A minibinder for a DUF6922 protein from Echinicola

A tryptophan on a loop is the most distinctive residue of this site on a DUF6922 domain-containing protein from Echinicola. Charged and aromatic side chains accompany it, on loops and helices.

Target sequence, possibly a single domain: MKPIKSNTTYPNLPQRLFWDFDFDKLDWDKSYRTVIERVIERGTKTEWTEMTRYYGKNLIKSTLKNEINYLPKYAIDLVEQNFGLKRTQLKCYKKTQSRHQHWL

Starting binder, 69 residues: NSRREARRARRRRLAKMDPALARELRRLVAEAGGDRRALERLRERGRRSMDERDFRDMNQYLDLVLASQ

Backbone model:
Amino acid sequence: MKPIKSNTTYPNLPQRLFWDFDFDKLDWDKSYRTVIERVIERGTKTEWTEMTRYYGKNLIKSTLKNEINYLPKYAIDLVEQNFGLKRTQLKCYKKTQSRHQHWL
Amino acid sequence: NSRREARRARRRRLAKMDPALARELRRLVAEAGGDRRALERLRERGRRSMDERDFRDMNQYLDLVLASQ
Repeated sequence: MKPIKSNTTYPNLPQRLFWDFDFDKLDWDKSYRTVIERVIERGTKTEWTEMTRYYGKNLIKSTLKNEINYLPKYAIDLVEQNFGLKRTQLKCYKKTQSRHQHWL
Repeated sequence: NSRREARRARRRRLAKMDPALARELRRLVAEAGGDRRALERLRERGRRSMDERDFRDMNQYLDLVLASQ
């Protein structure tokens, strides 16, 4: 079971981060994986703060470790800098490394 | 040869935009599978939702995709 939320006020995040969704119908609680990924890839510092306010660091870290399948290198760097995680702990990084086995 | 040139032009356009946006566009265009209506829906969604710079980049890319059909 995933934590639902730590606040009653929905996130103040802009439509531009979710341009390919029906923004008015976006379920912030069910879509946490997508929201976290988008903010990390394209969000401003203020938007990172808002994401962290709504979801909490524990959910964000768990999602990065276990559920997000892709982040570009610059975003992985930002995750290490801002959440105290090593890239080897991230699902997205482990998946990339498995395709680069020594024998290849 | 004109198909090869069109493919190169699309790749060059993607290379000039925000990498996250380029990744999303490449995936969504592939999912559209050449369906012009689906591609025009993507354009309209971008027009409503993106800042001016991102929309300009997406719009230029979609023009190249549609012209190569």

All structures and binding effects here are model predictions, and experiments might show otherwise. Each trial makes swaps in the binder and is compared with the parent, the best design so far. The model cannot place the starting binder on the target with confidence.

Trial 1. With R23->K in helix 2 and L42->F in helix 3, the design is more likely to bind, by the model. A defined pose appears. Binder K23 forms salt bridges with target E37 and E41 and rests against target Y70, while binder F42 meets target W19. Charge pairing and aromatic packing may both help, but their shares cannot be separated. Both swaps are kept.

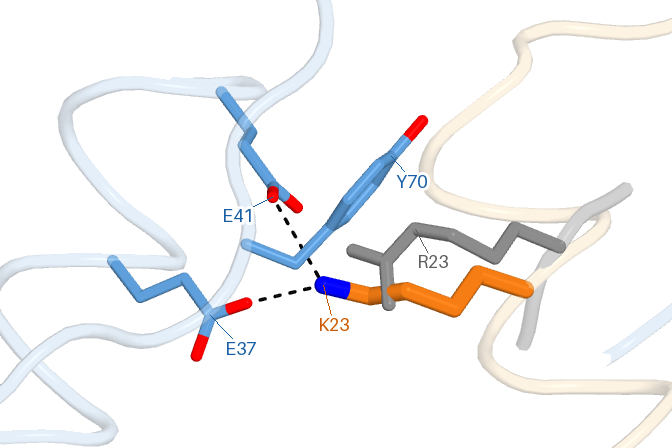
R23->K beside target E37, E41 and Y70, with the old side chain gray, the new one orange and target residues blue. Each close-up shows one of several predicted models, with close polar atoms joined by dashes; the text follows the consensus of the predictions, so the two can differ.

Trial 2. R45->F and S49->A, both in helix 3, come out far behind in the prediction. In the parent, binder R45 hydrogen-bonds to the backbone of target D20, and binder S49 lies against target Q15 and W19. Phenylalanine cannot donate that bond, and alanine offers less surface. The pose becomes uncertain, through either swap or both.

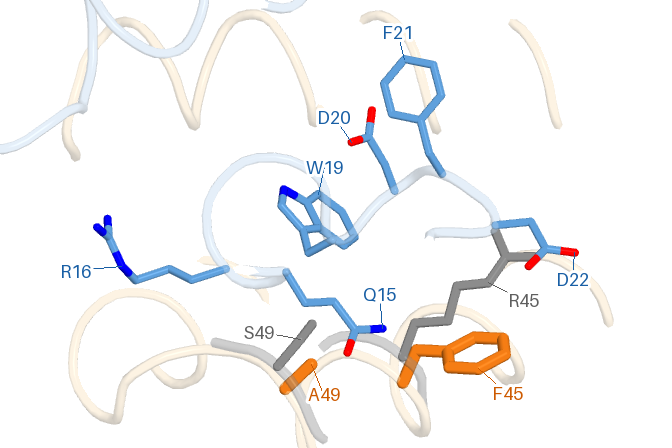
R45->F and S49->A, overlaid on the parent's pose, with target Q15, R16 and W19 through D22.

Trial 3. D54->E in helix 4 makes the design much less likely to bind, by the model. Binder D54 forms a salt bridge with target R42. Glutamate keeps the charge, yet no reliable pose remains, which suggests that this pairing depends on the shorter side chain.

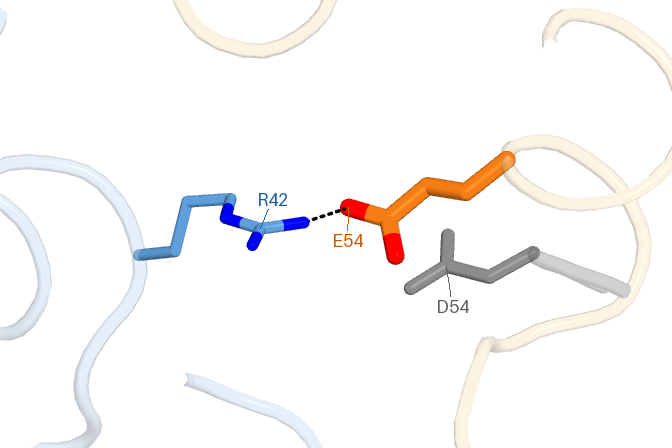
D54->E with target R42.

Trial 4. The helix 2 pair K23->R and L28->A falls far behind in the prediction. The model can no longer place the binder. Arginine brings a bulkier head to target E37 and E41, and alanine removes most of the leucine that covers target W19 and D20. Either could be responsible.

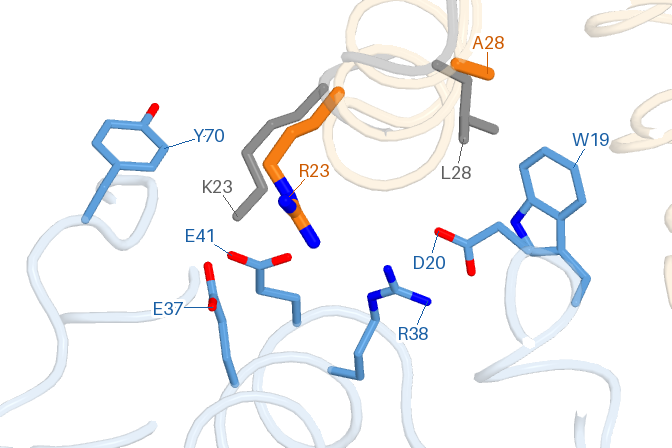
K23->R and L28->A, overlaid on the parent's pose, with target W19, D20, E37, R38, E41 and Y70.

Trial 5. After R26->S in helix 2, the design is far less likely to bind, by the model. Binder R26 only grazes target L104, so its contacts do not explain why the pose becomes uncertain. Serine's weaker preference for helices is one possibility.

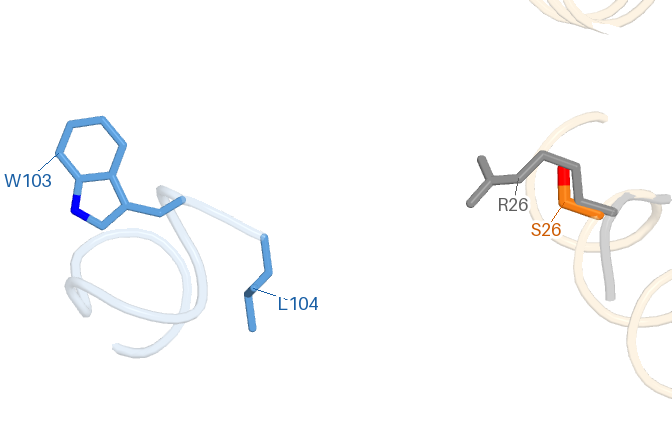
R26->S with target W103 and L104.

Trial 6. Combining K23->N with R26->F comes out far behind in the prediction, with no dependable pose. Asparagine is neutral and short, so it cannot replace the lysine's salt bridges to target E37 and E41. That loss could be enough, although binder position 26 has also proved sensitive.

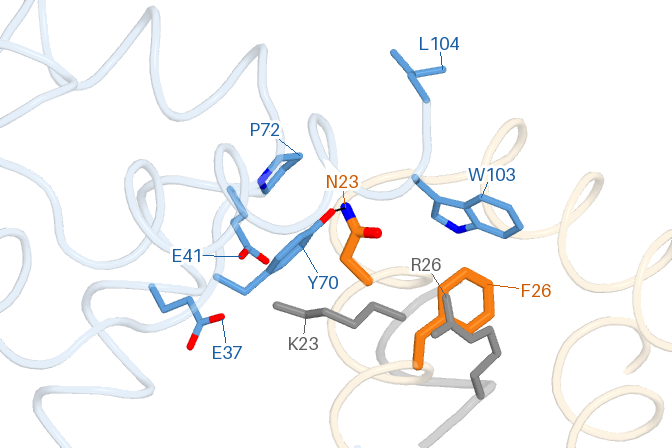
K23->N and R26->F with target E37, E41, Y70, P72, W103 and L104.

Trial 7. K23->R together with D54->H leaves the design much less likely to bind, by the model. The pose is again unresolved. Histidine removes the negative charge facing target R42, and arginine may fit the acidic pair differently from lysine. Neither effect is isolated.

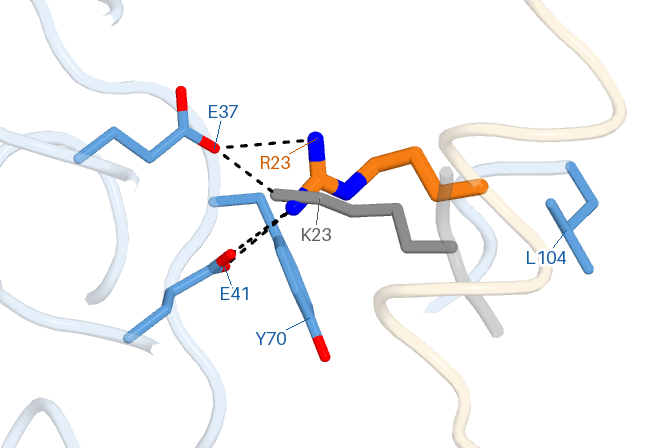
K23->R with target E37, E41, Y70 and L104.

Trial 8. E24->Y in helix 2 comes out ahead in the prediction. The binder's glutamate forms a salt bridge with target R38 and a hydrogen bond with target W19, but sits near the like charge of target D20. Tyrosine lies against target R38 and R42 and hydrogen-bonds to target E41. A neutral ring with a hydroxyl seems to suit this patch of mixed charges. Binder D18, P19 and F42 gain contacts with target Y74, P72 and D20, respectively, while binder L21 leaves target W19. The swap is kept.

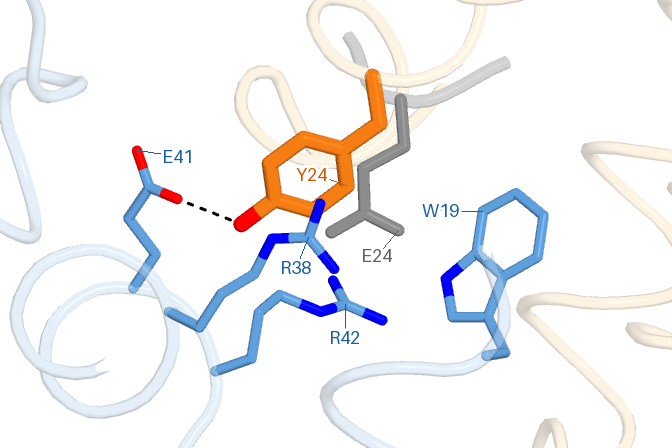
E24->Y with target W19, R38, E41 and R42.

Trial 9. With F42->Y, the design is more likely to bind, by the model. Both rings rest against target D20 and no new hydrogen bond appears, so the contacts leave the gain unexplained. Tyrosine carries forward.

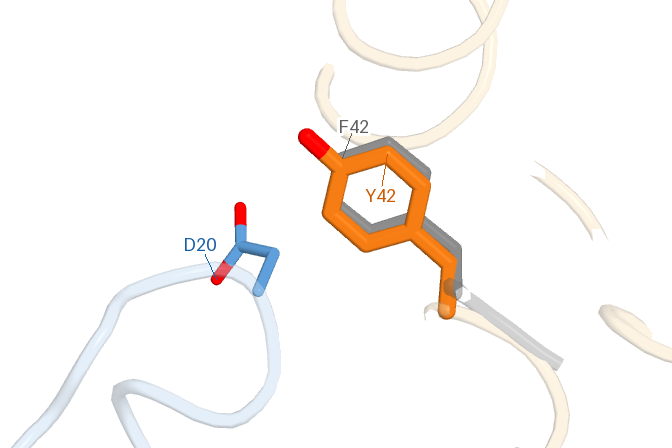
F42->Y with target D20.

Trial 10. S49->L moves the design ahead in the prediction. The binder's serine by now only brushes target Q15, R16 and W19, whereas leucine settles against Q15 and W19. Its larger nonpolar surface probably covers the tryptophan better. Binder R27 also gains a salt bridge with target D20, and binder R45 a hydrogen bond to the backbone of target W19. This becomes the parent.

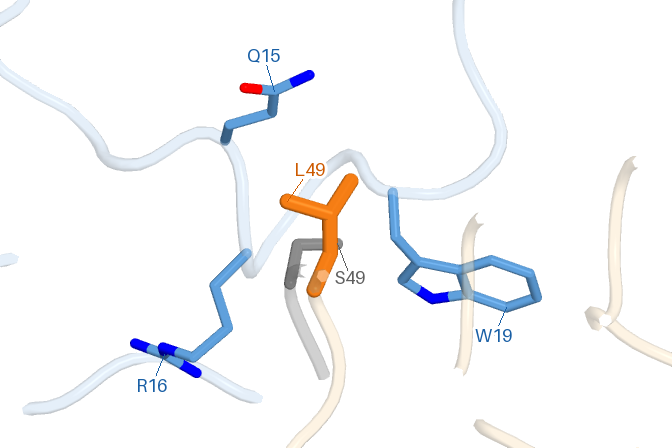
S49->L with target Q15, R16 and W19.

Trial 11. D18->E, in a loop, and R45->L come out far behind in the prediction. Binder E18 keeps the aspartate's salt bridge to target R42 but loses its hydrogen bond and packing with target Y74. Binder L45 cannot bond to the backbone of target W19 and scarcely reaches that residue. Either loss may matter.

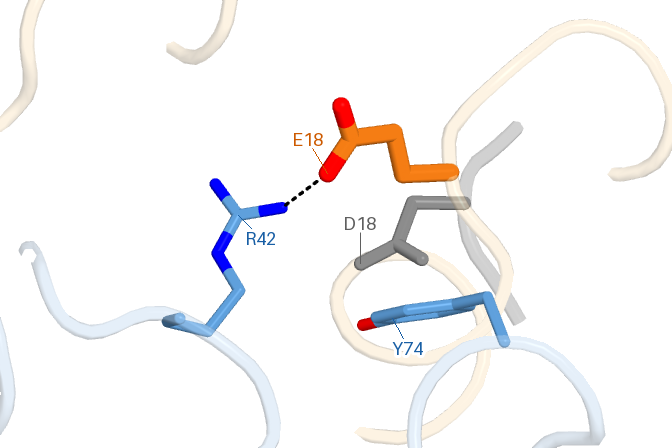
D18->E with target R42 and Y74.

Trial 12. A20->F in helix 2 is far less likely to bind, by the model. The binder's alanine sits against target E41, and with phenylalanine no clear pose is found. There is probably too little room for a ring.

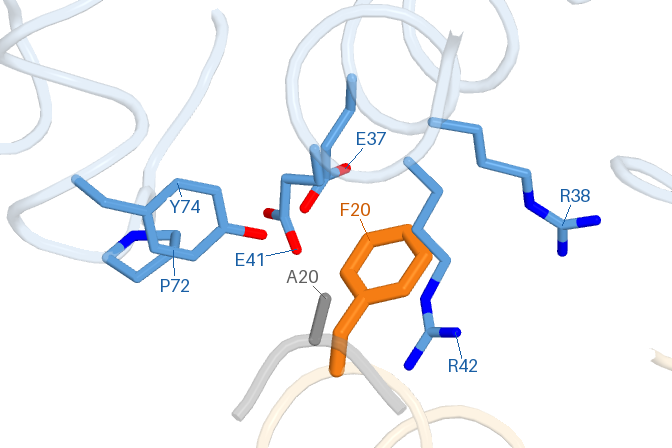
A20->F with target E37, R38, E41, R42, P72 and Y74.

Trial 13. The reversal Y24->E lands far behind in the prediction. Glutamate forms salt bridges with target R38 and R42 and a hydrogen bond with target W19. However, it gives up the tyrosine's hydrogen bonds to target R38 and E41, and puts negative charge beside E41. As in trial 8, an acid next to glutamate 24 may offset its salt bridges.

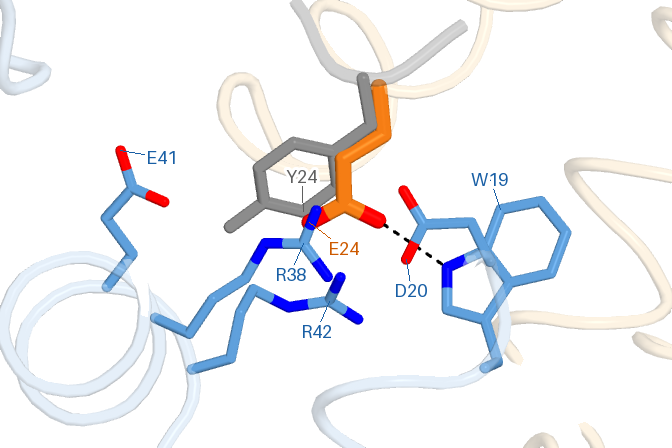
Y24->E with target W19, D20, R38, E41 and R42.

Trial 14. K23->Q alone makes the design much less likely to bind, by the model, and the pose becomes uncertain. Glutamine is fairly long but uncharged, which points to the salt bridges with target E37 and E41 as important. Charge may not be everything, since no design with arginine here has a reliable pose either, though each carries another difference.

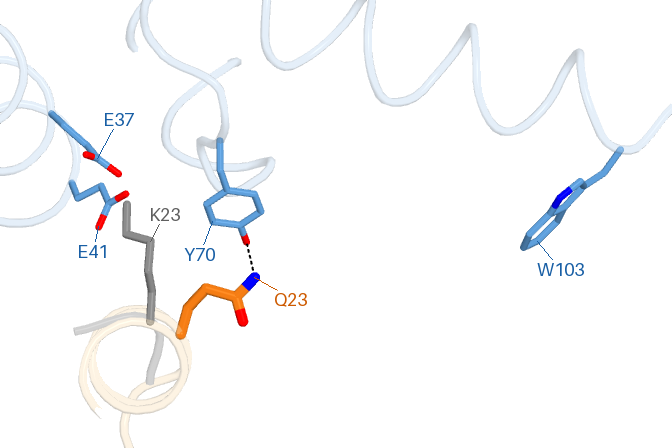
K23->Q with target E37, E41, Y70 and W103.

Trial 15. R26->P comes out far behind in the prediction. Neither side chain holds a lasting contact, but binder D18 loses its hydrogen bond to target Y74, and binder P19 and Y24 slip off target P72 and R42. Proline, even more than serine, disfavors helices, so the effect may run through the shape of helix 2.

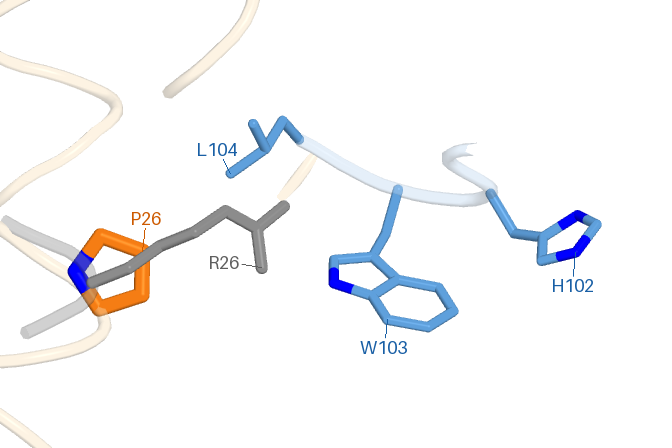
R26->P with target H102, W103 and L104.

Trial 16. R27->T in helix 2 comes out about level in the prediction. Threonine gives up the salt bridge with target D20 but also ends the proximity to positive target R38, and these may cancel. The pose shifts, moving binder P19 from target P72 to Y70. The parent stays.

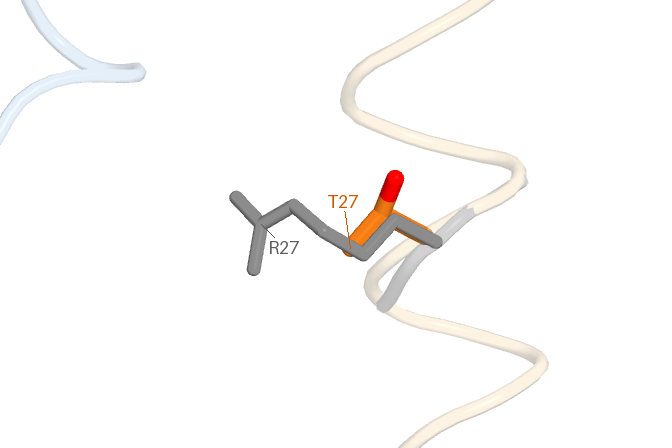
R27->T, with the parent overlaid on the variant's pose.

Trial 17. With L28->N, the design is about as likely to bind, by the model. Asparagine trades contact with target W19 for a hydrogen bond to target D20. Binder Y24 loses its hydrogen bond to target R38, and binder R27 its salt bridge. The exchanges appear to balance, and leucine stays.

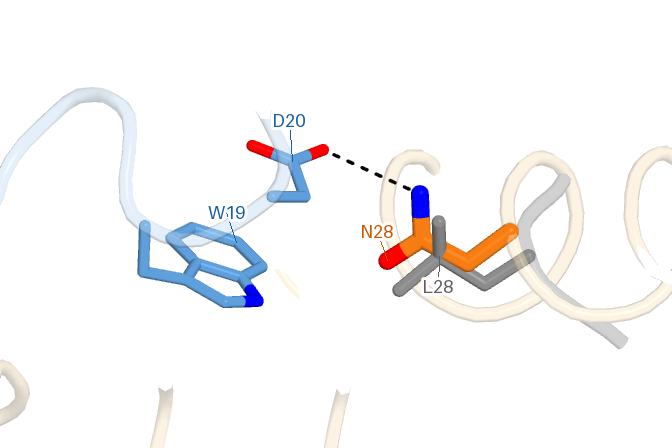
L28->N with target W19 and D20.

Trial 18. D51->R, in a loop, and M58->L, in helix 4, come out ahead in the prediction. Binder D51 has no lasting contact, while R51 lies along target R16 despite their like charges, as arginines sometimes can. Leucine meets target W19 just as methionine does. Neither swap can be credited alone, and both are kept.

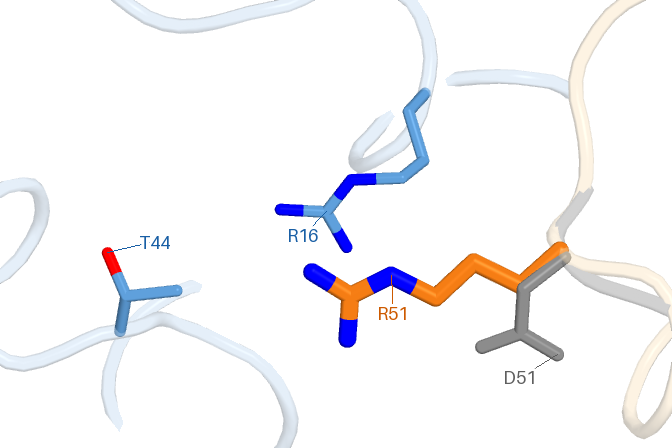
D51->R with target R16 and T44.

This last design is the best overall, far ahead of the start in the prediction and with a confidently modelled interface. It carries R23->K, E24->Y, L42->Y, S49->L, D51->R and M58->L.

Final binder: NSRREARRARRRRLAKMDPALAKYLRRLVAEAGGDRRALERYRERGRRLMRERDFRDLNQYLDLVLASQ

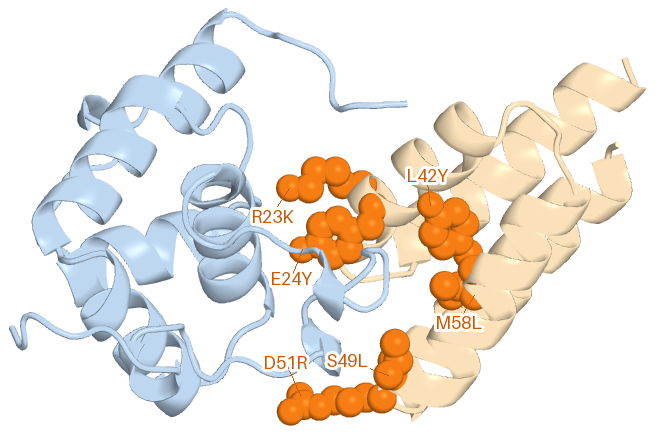
The final complex, with the target pale blue, the binder pale orange and the side chains that differ from the start as orange spheres.

The predictions favor a nonpolar pocket around target W19, formed by binder L25, L28, L49, M50 and L58, with binder R45 bonding to the loop's backbone and binder Y42 against target D20. For the charged patch, they favor lysine at binder 23 facing target E37 and E41, tyrosine at binder 24 across target R38, E41 and R42, and short aspartates at binder 18 and 54 paired with target R42. The evidence for binder 18 and 45 comes only from paired swaps, and binder 27 and 28 each tolerate the polar replacement tried. The predictions disfavor bulk at binder 20, a neutral residue at 23, glutamate at 24 or 54, and serine or proline at 26.